A binder for this site on a DUF192 domain-containing protein from Pseudomonadota faces a mixed chemical problem. Hydrophobic side chains on the target's strands lie beside loops rich in charged and polar groups, and covering the former should not leave the latter stranded without water or a partner.

The target sequence is: MRLKHLGIIFLSIYSAFGFAEIDCAEDYSYDKNSKSCVKFLTSDSDRKKGLMFKKELKPNHELHFLWKNEQLRCMWMKNTSIPIDILFIDQDKELVLEKGIPYSKERICHEAIIVVEANRGELSKKFGLNYQ

The starting binder is a nanobody: QVQLQESGGGLVQAGGSLRLSCAASGSNFNYSTLGWYRQAPGKLRELVAAIFSNDRLFYADSVKGRFTISRDNAKNTVYLQMNSLKAEDTAVYYCNAVAFGTNRIQWYWGQGTQVTVSS

The two are predicted to dock like this:
Amino acid sequence: MRLKHLGIIFLSIYSAFGFAEIDCAEDYSYDKNSKSCVKFLTSDSDRKKGLMFKKELKPNHELHFLWKNEQLRCMWMKNTSIPIDILFIDQDKELVLEKGIPYSKERICHEAIIVVEANRGELSKKFGLNYQ
Amino acid sequence: QVQLQESGGGLVQAGGSLRLSCAASGSNFNYSTLGWYRQAPGKLRELVAAIFSNDRLFYADSVKGRFTISRDNAKNTVYLQMNSLKAEDTAVYYCNAVAFGTNRIQWYWGQGTQVTVSS
């Protein structure tokens, strides 16, 4: 049974019974810790693609870019139309939050092993951070 | 507070196998990623394998096909089965967990277990 139709009915039924209901977009999965739908990007090609050519990102959906080690990581908004938050995470350093300006080719670089991308404002609000 | 304890390291001949274990303890143990890093002398620590919260797996190219990560939720334990070991696999192996909370990022590390592969 394909879950497209059953997923809608299933969601309605579980709402009536008080179950938590998170309907994640294709290729995203719910992460209890972040309380968001997360897509993990671990290969060079997936990380380079990011949100390029996407018309939208659903609310509370996040891309988590993961590398093998901490290094200077540069992100840009080439071919990316969605206004986003870009959060740079290095275990031993303060979190750094940047704005992703649609279509900007400016490289934004900070030391990180993890970068998180989400809709503009979502990470700022979640972490109580100002943009750098 | 999460505590991680590795075991299963040791000396092994090239071509041999080892299984590393990482027992996790602490109330409300919940994490976004759970994995194994390694650090050889004079080198940067690198991610070797991971299990994400959606049960997807990651392997570094250097170990793909030889190493298998798995978990036993009943024992709160993650494993790294290492087969066809090579000299370049010699390193201290660290268990790691990361929880991407709603307002903080929690990083947890074990103390490490030595793996030495003799040729």

All structures and binding effects described here are predicted by computer, and none is measured. Numbering is sequential along each chain rather than by an antibody scheme, and mutations are always in the nanobody.

The first variant combines N30R, Y31V and S32T in CDR1 with F100R in CDR3. Asn30 and Tyr31 only graze the target loop around Asn33, while Ser32 hydrogen-bonds to target Asp31. Phe100 lies against target His64 and Ile114 and shares a backbone hydrogen bond with Ser34. By the model, this variant is far less likely to bind than the incumbent, the best design so far. It cannot be placed reliably on the target, and no one mutation can be blamed.

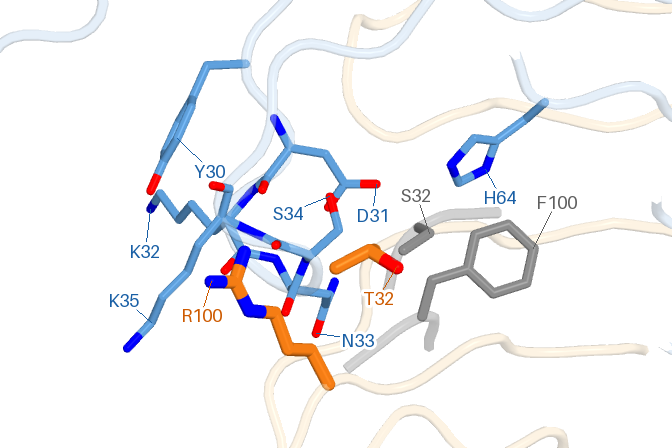
F100R and S32T overlaid on the incumbent's pose near target Asp31 and His64, with old side chains gray, new ones orange and target residues blue. The close-ups each come from a single predicted structure, whose polar contacts are dashed; the description keeps to bonds found in a majority of the models.

F100I, G101L and W107F all alter CDR3. Next to Phe100, Gly101 skims the target near Ser34 and Phe127, and Trp107 covers target Gln91, Ile113 and Ile114. The variant underperforms badly in silico. No dependable complex emerges, though shrinking two aromatic side chains at once may remove too much packing.

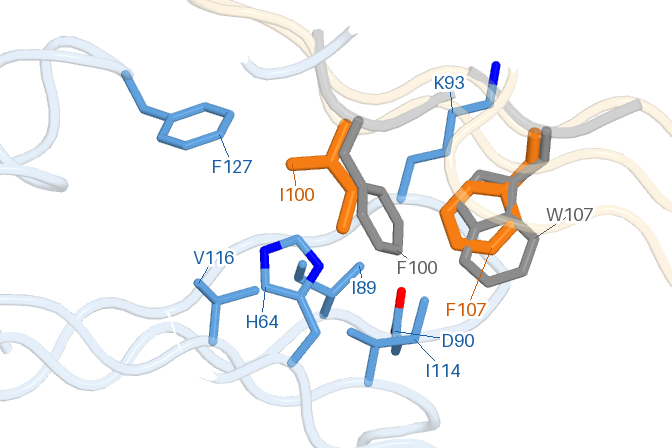
F100I and W107F near target His64, Ile89 and Ile114.

F100R alone replaces the ring that rests on target His64 and Ile114. It is expected to reduce affinity sharply. The arginine's contacts are unresolved, but a charge is probably costly in this partly hydrophobic spot, and it could suffice to explain the first variant.

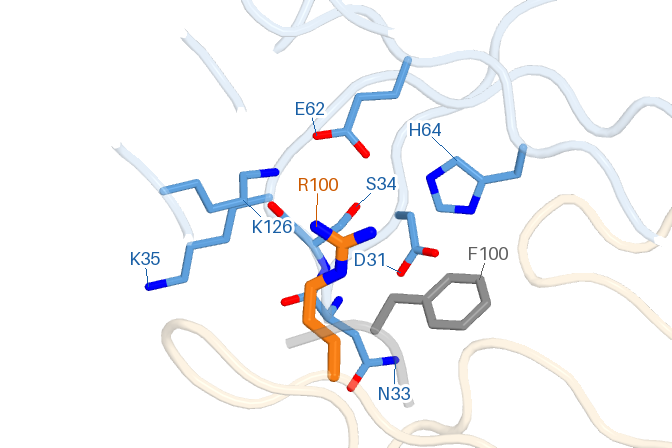
F100R overlaid on the incumbent's pose, near target Ser34, Glu62 and His64.

In CDR2, F52Y adds a hydroxyl to a ring seated against target Phe40, Thr42 and Leu66. This variant is predicted to bind much more weakly. With no trustworthy structure, one can only infer that the hydroxyl lacks room or a polar partner.

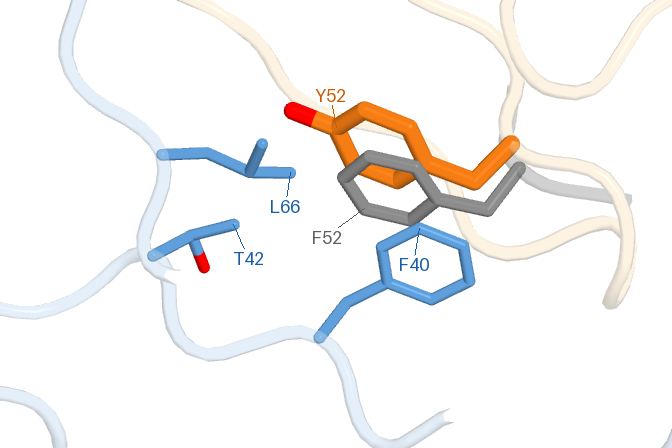
F52Y beside target Phe40, Thr42 and Leu66.

S32Q, S53H, R56T and A99P come together. Ser32 bonds to target Asp31, whereas the others make glancing contact: Ser53 with target Asp31 and Phe40, Arg56 with target Asp27, and Ala99 with target Asn33. The model finds binding far less likely. It settles on no clear arrangement, so crowding near Asp31 and backbone strain from proline both remain possible.

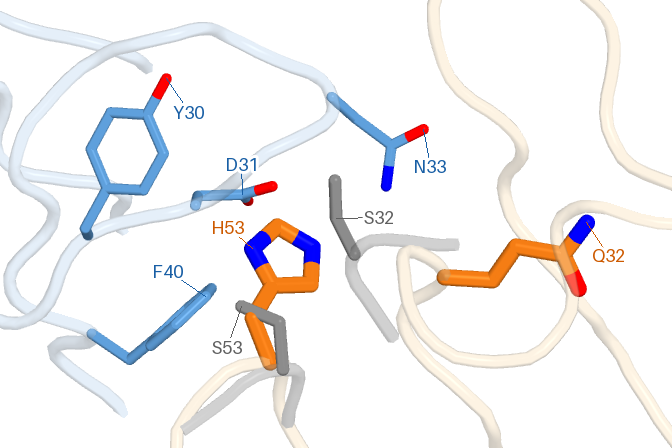
S53H and S32Q overlaid on the incumbent's pose, near target Asp31 and Phe40.

S32H by itself exchanges the hydroxyl that bonds to target Asp31 for an imidazole. Predicted binding is much weaker. The new contacts are unknown, but the ring may be too bulky for this position.

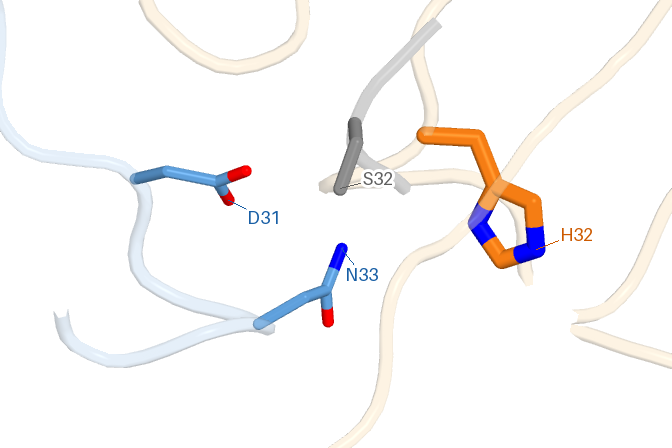
S32H beside target Asp31 and Asn33.

The next variant carries S32A, T102P and R104G. Ser32 supplies the bond to target Asp31, Thr102 leans on target Lys35, and Arg104 brushes target Phe127. In silico, it underperforms by a wide margin. Losing the serine hydroxyl is a plausible cause, although there is no reliable complex and the mutations are not separated.

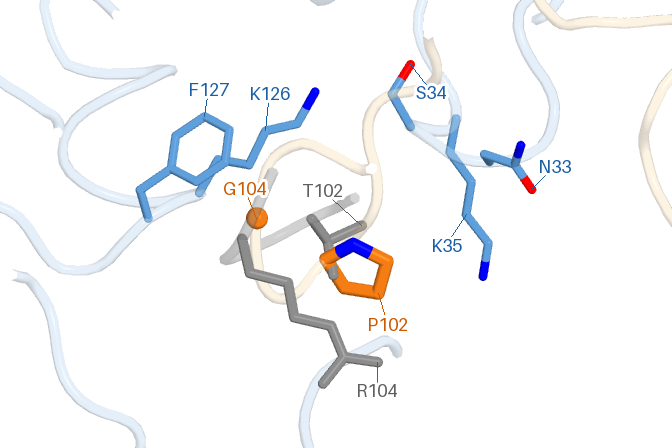
T102P and R104G near target Lys35, Lys126 and Phe127.

F100S puts a small polar residue where phenylalanine meets target His64 and Ile114. A large loss of affinity is expected. The model offers no firm geometry, but since serine could still form the backbone bond, the missing hydrophobic side chain is the likelier cause.

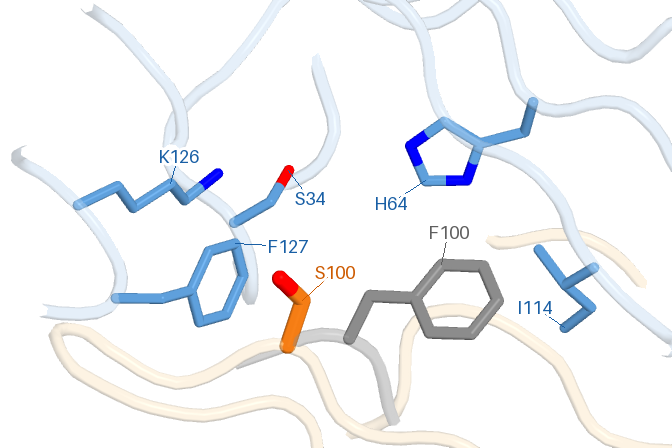
F100S near target Ser34, His64 and Ile114.

Y31E, N54M, F100Y and G101A span all three CDRs. Asn54 sits against target Ser29 and Phe40, and Phe100 against target His64 and Ile114, while Tyr31 and Gly101 scarcely reach the target. The combination is far less likely to bind, by the model. Its placement is uncertain, and added polarity at position 100 is only one candidate explanation.

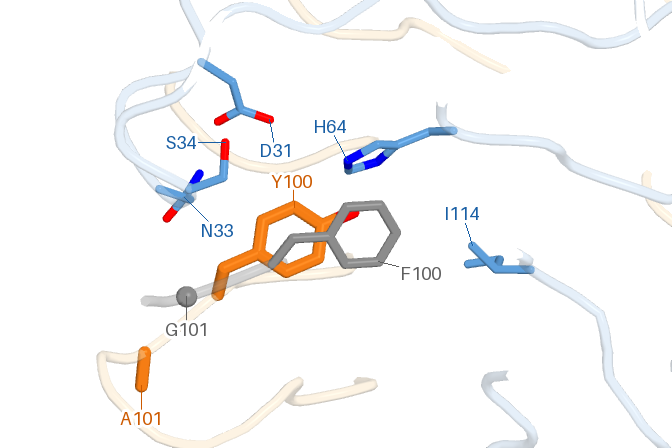
F100Y and G101A overlaid on the incumbent's pose, near target Ser34, His64 and Ile114.

S32T, S53E and A99H change the serine bonded to target Asp31 and two marginal contacts, Ser53 and Ala99. Together they are expected to reduce affinity greatly. No convincing complex forms, though a glutamate at position 53 might be repelled by the nearby target Asp31.

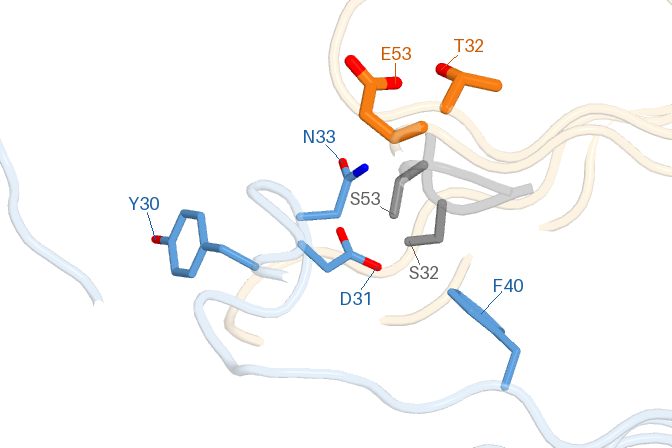
S53E and S32T overlaid on the incumbent's pose, near target Asp31 and Phe40.

S32T alone adds a methyl group to the side chain that bonds to target Asp31. The variant is predicted to bind far more tightly and becomes the incumbent. Thr32 keeps the hydrogen bond and also touches target Phe40. Elsewhere, binder Arg56 gains a hydrogen bond to the backbone of Phe40, and binder Phe100 reaches target Val116. Threonine seems suited to this boundary, offering a hydroxyl to the acid and nonpolar surface to the ring. In the earlier variants containing S32T, its companions evidently masked the benefit.

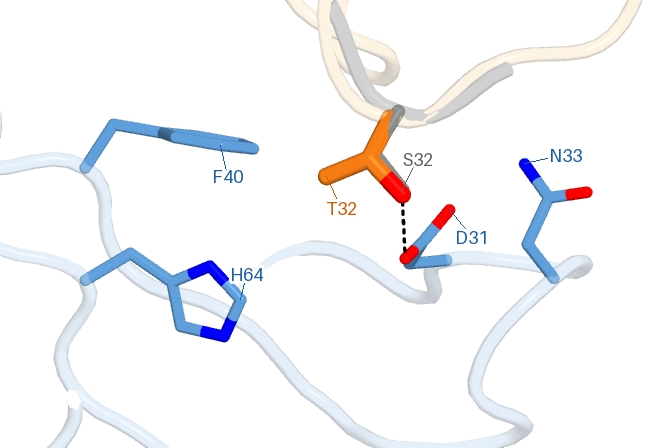
S32T among target Asp31, Asn33, Phe40 and His64.

On this background come F100I, T102P, N103G and R104K. Phe100 now contacts target His64, Ile89, Ile114 and Val116, Thr102 rests on target Lys35, and Asn103 and Arg104 hover by the target helix at Phe127. The variant outperforms the incumbent in silico, and all four mutations are carried forward.

Ile100 retains target His64, Ile114 and the backbone bond to Ser34. Pro102 spreads across target Ser34, Lys35 and Lys126, Gly103 bonds backbone to backbone with Lys126, and Lys104 stays peripheral. Binder Asn30 picks up target Lys32, while Trp107 loses target Ile114. A rigid proline beside a pliable glycine may turn the loop toward the helix, although no mutation earns the credit alone. Position 100 apparently need not be aromatic.

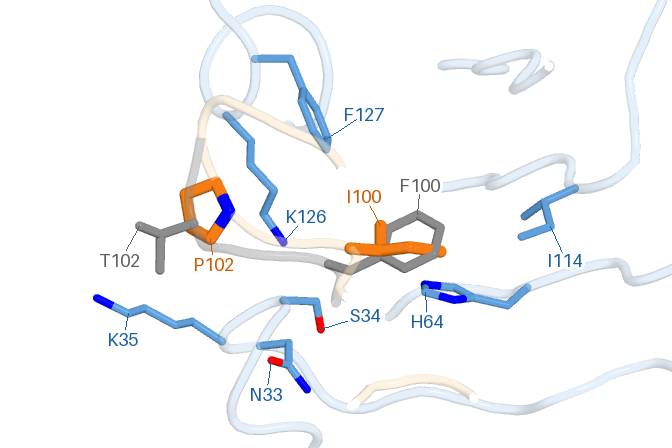
F100I and T102P near target Ser34, Lys35, His64 and Lys126.

N30D, F52L and G101L follow. Asn30 touches target Lys32 and has a backbone hydrogen bond with Asn33, Phe52 covers target Phe40, Thr42 and Leu66, and Gly101 makes little contact. The set is expected to enhance affinity, and this variant takes over as incumbent.

Asp30 keeps only the bond to target Asn33, Leu52 keeps only target Phe40, and Leu101 now lies against Asn33. Binder Thr32 loses its bond to target Asp31. Leu101's packing or aspartate's charge near target Lys32 may help, but the contacts, mostly losses, do not explain the gain well. With F100I and G101L both accepted, suspicion for the second variant falls on W107F, though the background differs.

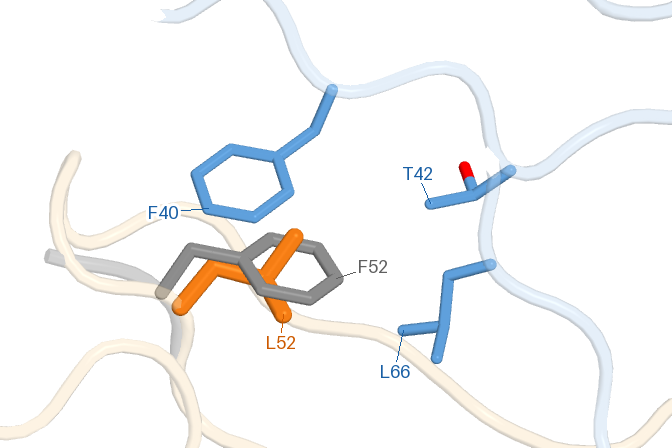
F52L beside target Phe40, Thr42 and Leu66.

T32N, L101W and P102L replace the threonine on target Phe40, the leucine on target Asn33 and the proline across target Ser34, Lys35 and Lys126. By the model, binding becomes much less likely. Without a credible structure, lost threonine packing, tryptophan's bulk and a loosened loop cannot be told apart.

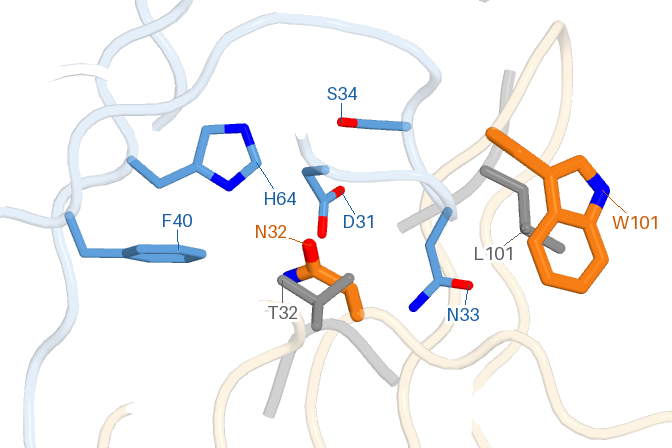
T32N and L101W near target Asp31, Asn33 and Phe40.

Another variant joins Y31Q, L52M, I100Q and W107L. Tyr31 is at the fringe, while Leu52 meets target Phe40, Ile100 meets target His64 and Ile114, and Trp107 meets target Gln91. It underperforms heavily in silico. Its contacts cannot be assigned, but a polar Gln100 would fit the pattern of arginine and serine there.

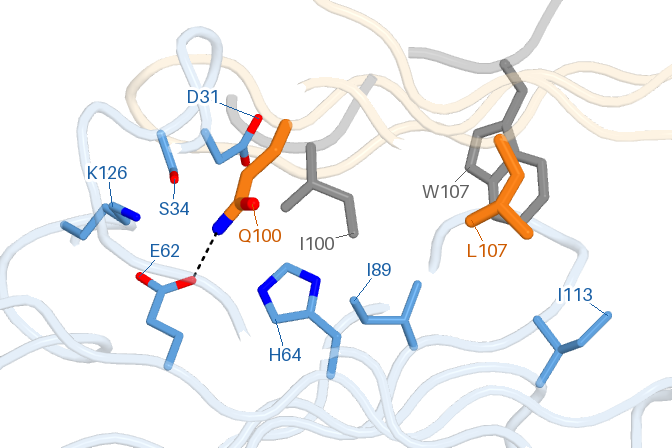
I100Q and W107L near target His64, Ile89 and Ile113.

I105F enlarges a CDR3 side chain nestled among target Ile89, Leu95 and Phe127. The variant is predicted to bind far more weakly. Phe105 holds on to Ile89 alone, Ile100 loses target His64, and Pro102 loses target Lys126, although Tyr31 gains a backbone hydrogen bond with target Asn33. The flat ring probably fits this hydrophobic patch poorly and displaces the surrounding loop.

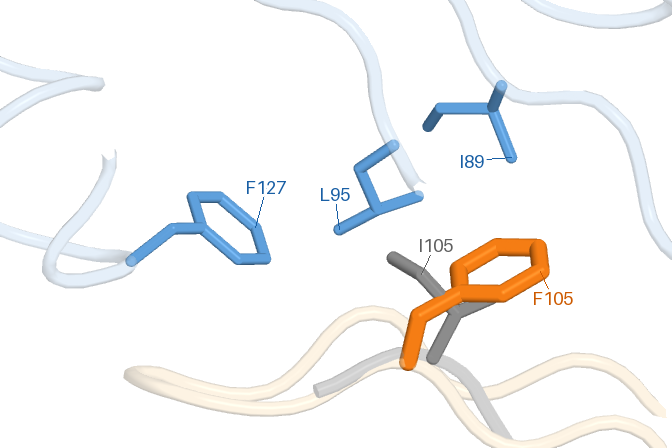
I105F beside target Ile89, Leu95 and Phe127.

N54Y, L101S, G103F and W107P are made together. Asn54, Leu101 and Trp107 touch target Phe40, Asn33 and Gln91 respectively, and Gly103 bonds to the backbone of target Lys126. Expected affinity falls steeply. No well-defined complex shows why, but removing a glycine and introducing a proline could each distort CDR3.

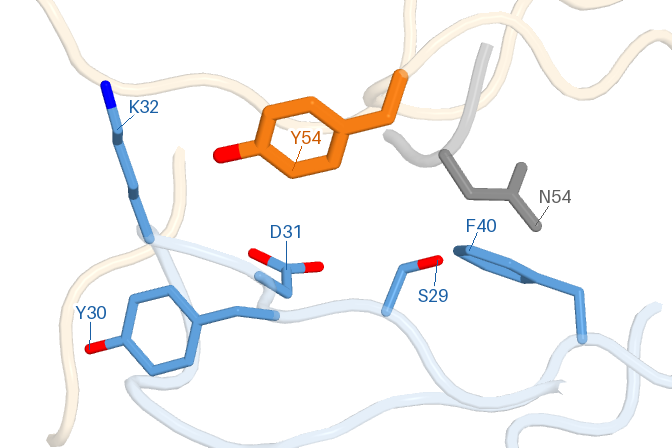
N54Y overlaid on the incumbent's pose, near target Ser29 and Phe40.

The best design overall carries N30D, S32T, F52L, F100I, G101L, T102P, N103G and R104K. It is predicted to bind far more tightly than the starting nanobody, with a confidently modelled interface.

Its sequence is: QVQLQESGGGLVQAGGSLRLSCAASGSNFDYTTLGWYRQAPGKLRELVAAILSNDRLFYADSVKGRFTISRDNAKNTVYLQMNSLKAEDTAVYYCNAVAILPGKIQWYWGQGTQVTVSS

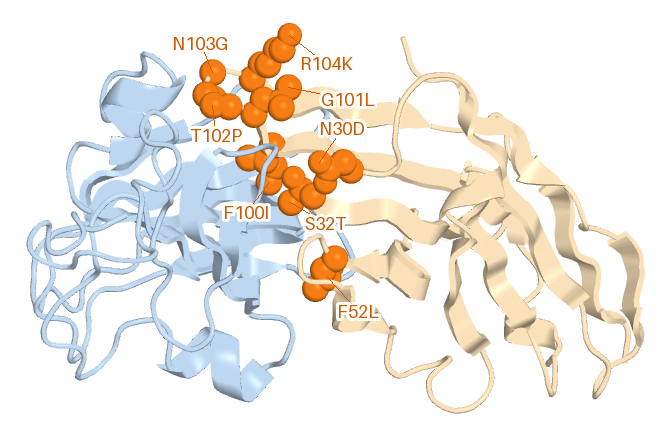
The whole final complex, with the target pale blue, the binder pale orange and side chains that differ from the start as orange spheres.

For this target, the predictions favor a closely fitted, hydrophobic CDR3. Binder position 100 takes isoleucine or phenylalanine against target His64 and Ile114, with its backbone bonded to Ser34. Position 105 prefers isoleucine to phenylalanine among target Ile89, Leu95 and Phe127. Pro102 and Gly103, favored as part of a group, engage target Lys126.

Around target Phe40, the clearest predicted gain is threonine at binder position 32, with nonpolar leucine or phenylalanine at 52. In the final model, binder Asn54 also touches that ring, and Ser53 supplies the hydrogen bond to target Asp31. The framework, never varied, adds salt bridges from Arg45 and Glu46 to target Glu70 and Lys68, packing from Tyr37 and Leu47 on target Ile113 and Leu66, and a hydrogen bond from Trp109 to target Gln91.

The predictions disfavor arginine or serine at binder position 100, histidine at 32, tyrosine at 52 and phenylalanine at 105. More tentatively, since they were changed only alongside other residues, they favor leaving binder Ser53 and Trp107 in place.